# Substitutions in a minibinder against a bacterial DUF1579 protein

A tryptophan on a β-strand marks the binding site on the target, a bacterial DUF1579 domain-containing protein. Other aromatic residues and several largely polar loops complete the surface, which faces a helical minibinder of 65 residues.

Target: MLSFVSTAQNGSTDYEPSKDFPFGKVNPEAPKQLKDFAPLIGICDCKSETRNQDKSWAEPVNMIWKWKYIMNGLAVQDETLKEDGRHSGSIRQYSQDSARWYVHYYSSASISTTLSTWEGNKKGNDIVLYREQKAPNGMDGFYRLTFSNISDQGFNWIGEWVTRDESFSYPTWKIACIKRKK

Starting binder: SEEDELEDEAKLLAQIRQALRDYERAKRRGGGSNKAAVDEALFVLFFIIDLYKFMRRERLARLAQ

Nothing here is measured in a laboratory: structures and outcomes alike are computed predictions.

The binder's second helix makes most of the starting contacts. Binder F47 rests against that tryptophan, W161, and against target A135, P136, F168 and Y170. Binder D50 forms a salt bridge with target K55, while Q15, on the first helix, hydrogen-bonds to target N137. Each round applies substitutions to the working design, the best binder so far.

## Round 1: F43→L/L51→M

F43→L/L51→M leaves predicted binding about the same and is not kept. Binder L43 still meets target Q53 and P136 but loses Y170. Binder M51 retains target M139 and F168 and also reaches W161, while binder F47 gains target N137. These exchanges may cancel, or each may matter little.

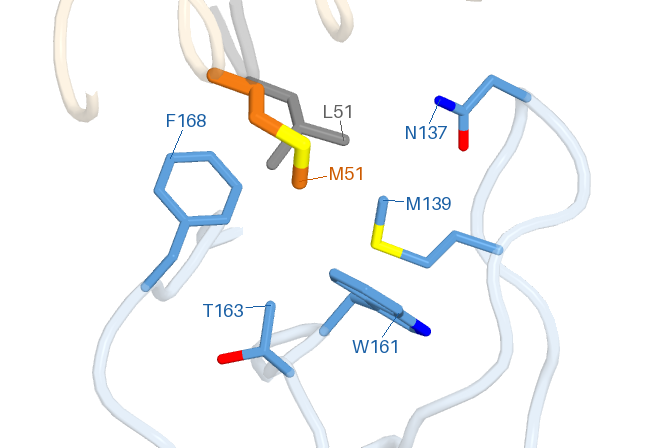
L51→M beside target M139, W161 and F168, with the old side chain gray, the new one orange and target residues blue. Here and below, any dashes link polar atoms that lie close in one sampled model; a bond that most other predictions lack is treated as absent in the text.

## Round 2: L42→A/L51→I

L42→A/L51→I is predicted to bind far worse and is dropped. Binder L42 normally lies against target Q53, and L51 against target M139 and F168. The variant cannot be placed reliably, so its contacts are unknown. Alanine removes nonpolar surface and isoleucine branches close to the backbone; either could loosen the fit.

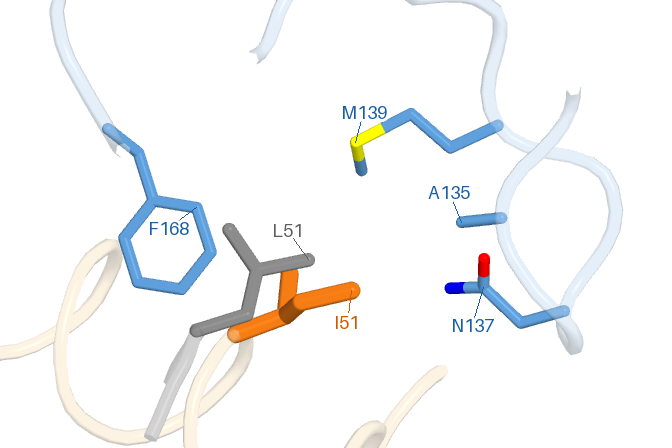
L51→I with target A135, N137, M139 and F168.

## Round 3: D50→W/L51→V

D50→W/L51→V comes out far behind in the prediction and is discarded. No dependable arrangement of the complex emerges. Tryptophan cannot reproduce binder D50's salt bridge with target K55 and may crowd target F168 and Y170. Valine also shortens binder residue 51, so the loss cannot be assigned to one substitution.

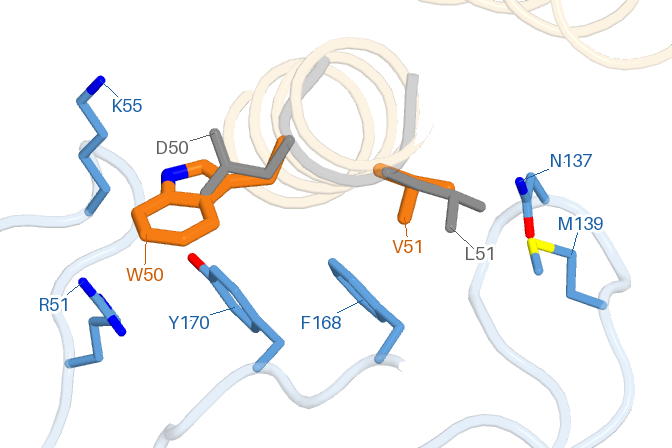
D50→W/L51→V near target K55, M139, F168 and Y170.

## Round 4: L42→A/F54→L

L42→A/F54→L ranks far worse, again with an uncertain binding position, and the starting binder remains the working design. Leucine removes the ring that binder F54 sets against target S167 and F168. L42→A also features in round 2, which casts suspicion on it without isolating it.

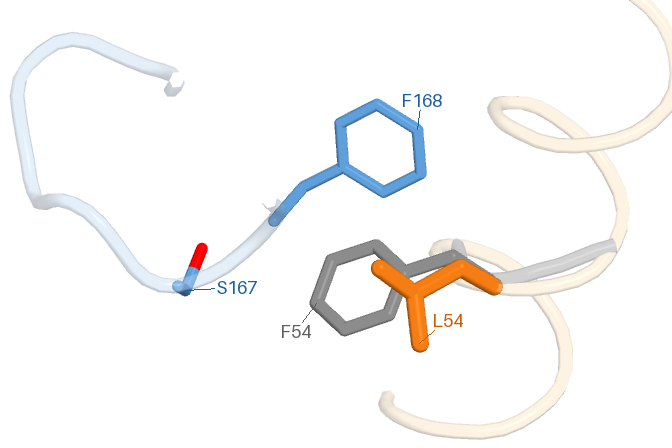
F54→L next to target S167 and F168.

## Round 5: F54→H/M55→Y

F54→H/M55→Y is predicted to improve binding and becomes the working design. Binder H54 keeps a flat ring against target S167 and F168 and adds a hydrogen bond to S167, which phenylalanine's side chain cannot make. Binder M55 only grazes target M139, and Y55 is similarly peripheral, brushing M139 and T163. The hydrogen bond is a plausible contributor, but the two substitutions are not separated here.

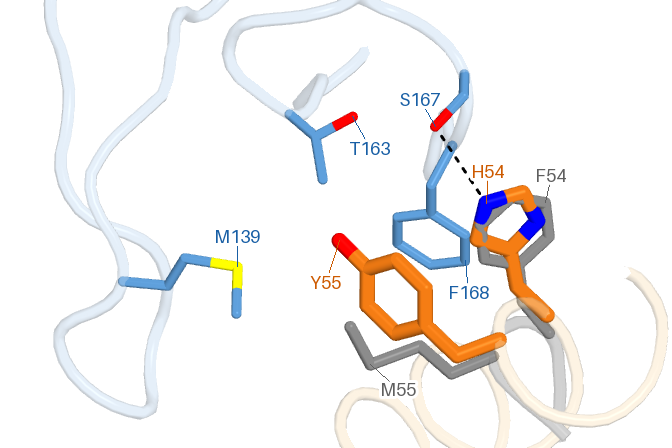
F54→H/M55→Y with target M139, T163, S167 and F168.

## Round 6: V44→T/E58→R

V44→T/E58→R comes out ahead in the prediction, and both substitutions are carried forward. Binder T44, similar in shape to valine, stays against target P136. Binder E58 only skims target S167, whereas R58 hydrogen-bonds to it and forms a salt bridge with target D165. Binder F43 also picks up target T172. A long, positive side chain probably suits this acidic loop better than glutamate, although the gain belongs to the pair.

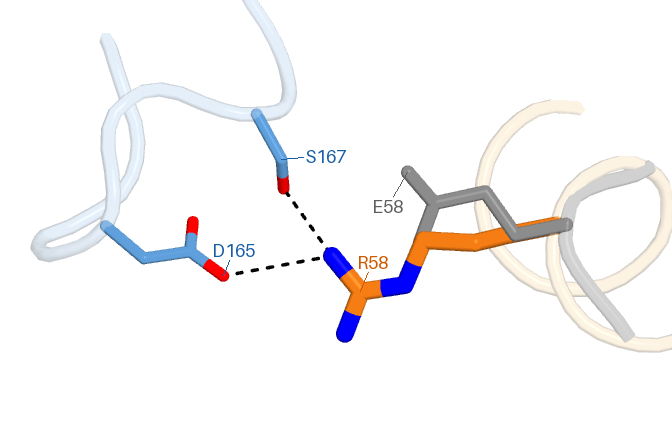
E58→R beside target D165 and S167.

## Round 7: L42→S/F47→M

L42→S/F47→M ranks worse and is set aside. Binder S42 still touches target Q53, to which binder D39 now hydrogen-bonds. Binder M47 keeps target P136, W161 and Y170 but loses A135 and F168. A flexible chain seems to fill this aromatic patch less fully than a ring, and the small serine may add to the cost.

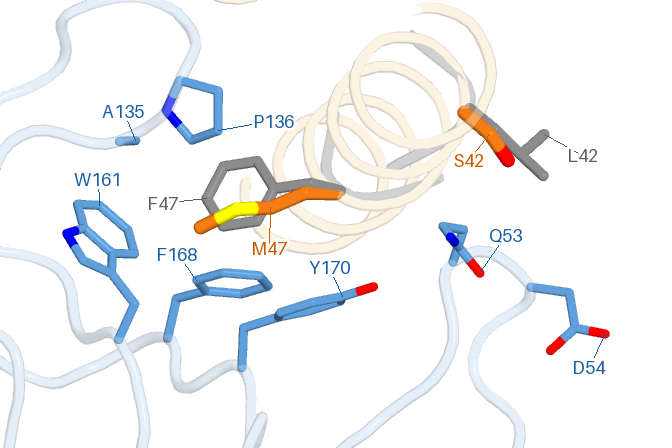
L42→S/F47→M among target Q53, A135, P136, W161, F168 and Y170.

## Round 8: L42→V/F43→Y

With L42→V/F43→Y, the predicted ranking hardly moves and the working design stands. Binder V42 maintains the contact with target Q53, suggesting that a smaller branched, nonpolar side chain suffices. Binder Y43 retains target Q53, P136 and Y170 but loses T172, and its hydroxyl finds no hydrogen-bond partner on the target.

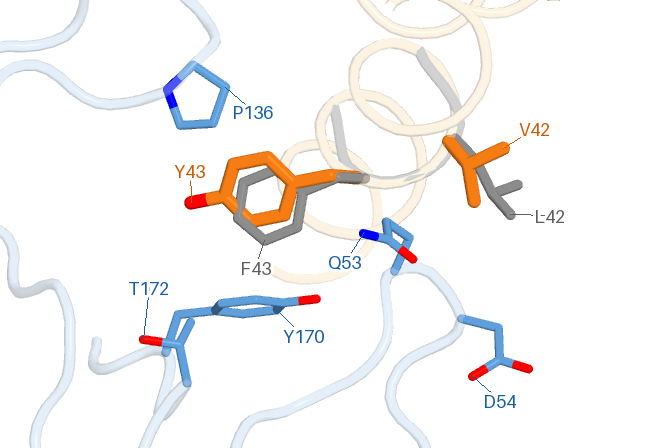
L42→V/F43→Y with target Q53, P136, Y170 and T172.

## Round 9: L12→N/L42→N

L12→N/L42→N is predicted to impair binding severely and is not adopted. The binder's placement becomes unreliable. Binder L12 has only a glancing contact with target N137, while L42 rests against target Q53. Asparagine is polar and a poor helix former, so it could weaken the binder's own fold as well as the interface.

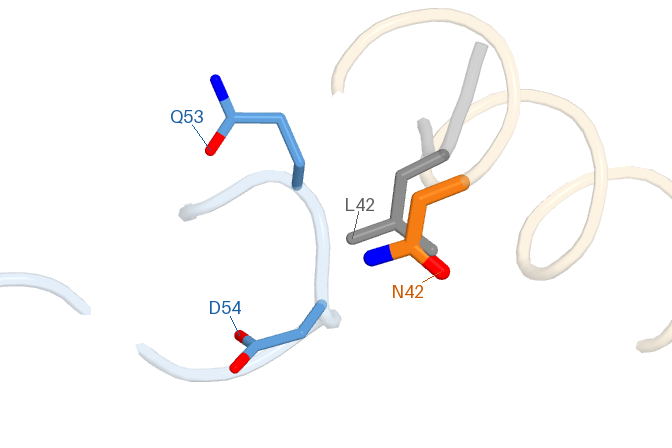
L42→N near target Q53 and D54.

## Round 10: L42→N/L51→W

The prediction puts L42→N/L51→W far behind, without a trustworthy complex, and the pair is dropped. Tryptophan may be too bulky for the space binder L51 occupies beside target M139 and F168. However, L42→N is shared with round 9 and could account for the loss alone.

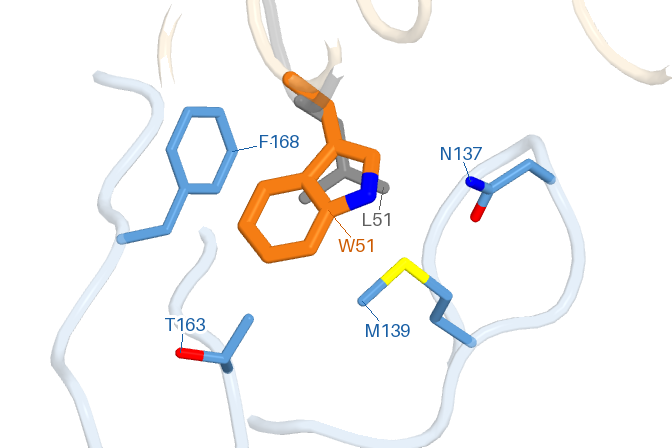
L51→W with target N137, M139, T163 and F168.

## Round 11: F43→G/F46→N

F43→G/F46→N is predicted to bind better and becomes the working design. Binder G43 gives up target P136 and T172 and only brushes Q53 and Y170. Binder F46 lies against target D54 and K55; N46 keeps the K55 contact and hydrogen-bonds to the backbone of target Q53. Binder L42 now also meets target D54.

A small amide may suit this polar loop better than a phenyl ring, and removing bulk may let the helix settle against it. Neither substitution is tested alone, but together with rounds 1 and 8, the result suggests that the ring at binder position 43 is dispensable.

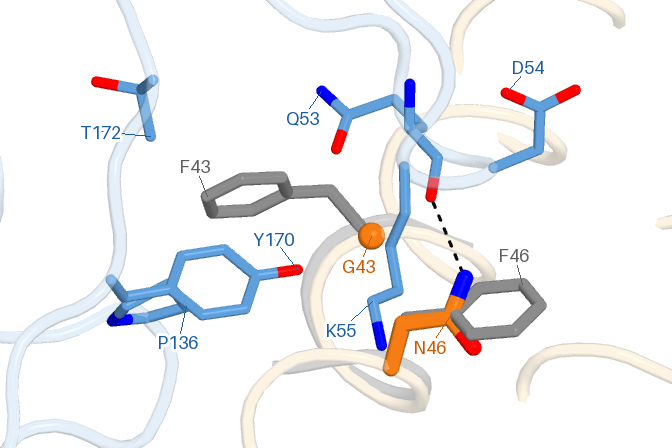
F43→G/F46→N beside target Q53, D54, K55, P136 and Y170.

## Round 12: L12→H/L51→V

L12→H/L51→V comes out behind in the prediction and is not kept. Binder H12 loses leucine's faint contact with target N137, while V51 still meets target M139 and F168. These small contact changes do not explain the result well. A looser fit of the shorter valine or disturbed packing within the binder could be responsible.

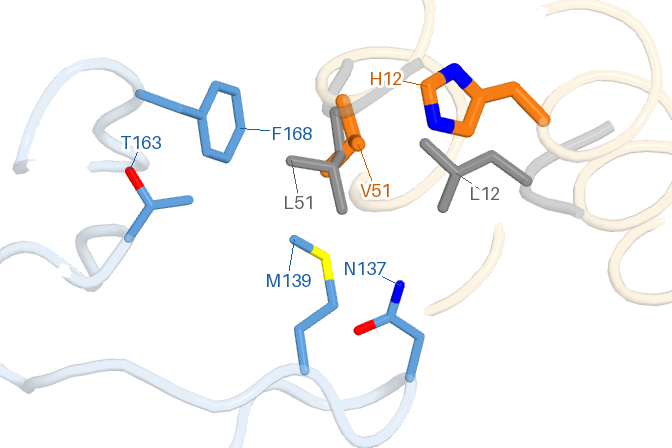
L12→H/L51→V with target N137, M139, T163 and F168.

## Round 13: E40→D/L51→P

E40→D/L51→P ranks far worse, with no reliable docking position, and is discarded. Binder E40 is marginal to the interface, just reaching target Q53, and aspartate preserves its charge. Proline is the likelier cause: it lacks the backbone NH needed for helical hydrogen bonding and could distort the main binding helix.

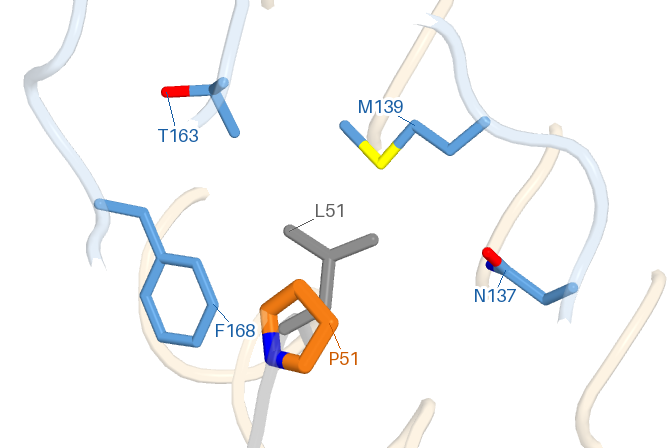
L51→P near target N137, M139, T163 and F168.

## Round 14: F47→W/R58→Y

F47→W/R58→Y is predicted to bind far worse, so the working design is unchanged. Binder W47 keeps target A135, P136, W161 and Y170 but loses F168, and binder L51 gains target W161. Binder Y58 has no lasting contact with the target, forfeiting arginine's salt bridge with D165 and hydrogen bond to S167. Both a poorer central fit and the lost polar contacts may contribute.

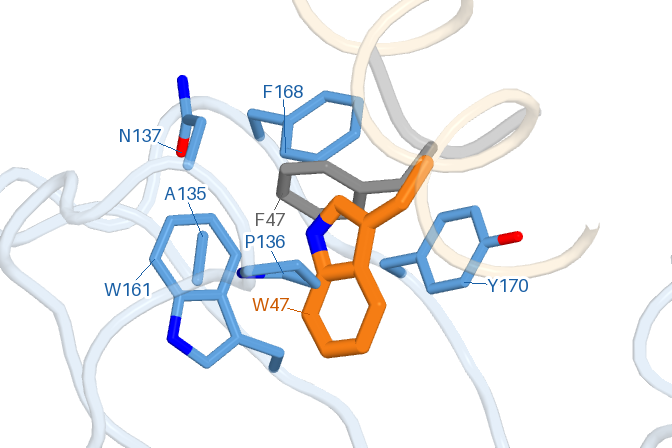
F47→W among target A135, P136, W161, F168 and Y170.

## Round 15: A14→K/H54→F

A14→K/H54→F ranks about level in the prediction and is not carried forward. Binder residue 14 makes no persistent target contact as either alanine or lysine. The restored F54 lies against target S167 and F168 without histidine's hydrogen bond, and binder R58 loses its salt bridge with target D165. Neither interaction therefore appears essential in this setting, which tempers the explanations for rounds 5 and 6.

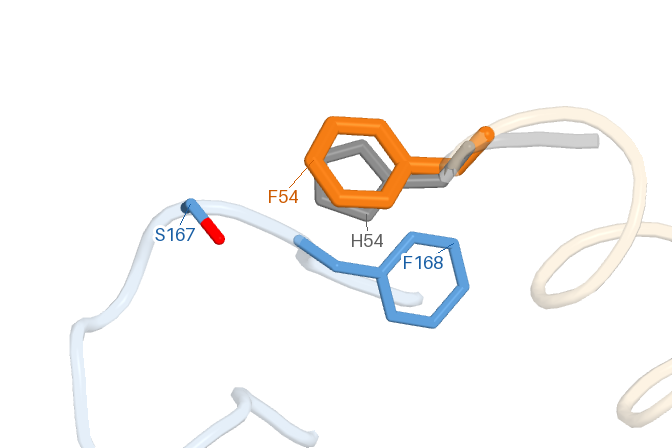
H54→F beside target S167 and F168.

## The final design

The best design overall comes from round 11 and carries F43→G/V44→T/F46→N/F54→H/M55→Y/E58→R. It is predicted to bind far better than the starting binder, and its interface is modelled with confidence.

Final binder: SEEDELEDEAKLLAQIRQALRDYERAKRRGGGSNKAAVDEALGTLNFIIDLYKHYRRRRLARLAQ

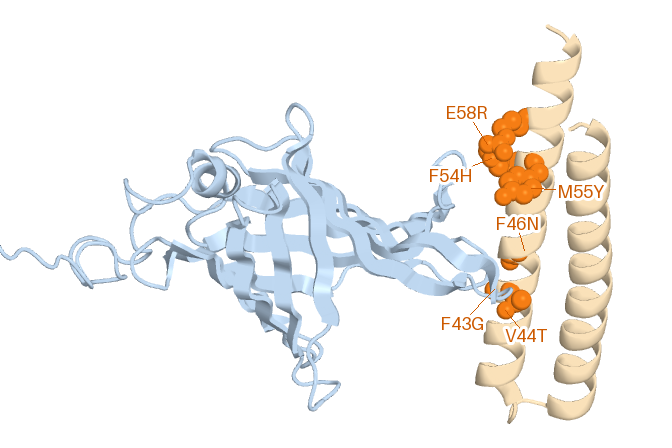
The final complex, with the target pale blue, the binder pale orange and side chains that differ from the start as orange spheres.

## What the target wants from a binder

The predictions favor a helix with a nonpolar center and polar flanks, though paired substitutions make each preference an inference. At the center, binder F47 spans target A135, P136, W161, F168 and Y170; both methionine and tryptophan lose F168 and appear in poorer designs. Binder position 51 suits leucine or methionine against target M139 and F168. Designs with β-branched residues, tryptophan or proline there all rank worse.

Along the target's Q53–K55 loop, the predictions favor leucine or valine at binder position 42, N46 paired with G43, and D50 opposite the lysine. Alanine, serine and asparagine at 42 are best avoided, as is tryptophan at 50.

Toward target D165, S167 and F168, the favored binder residues are histidine or phenylalanine at 54, accompanied by Y55, and arginine at 58 in preference to glutamate or tyrosine. Binder T44 covers target P136, while Q15 and I48 engage target N137, although these last two are never varied. Binder L12 is worth retaining despite its slight contact, since both designs with a polar replacement are predicted to bind worse.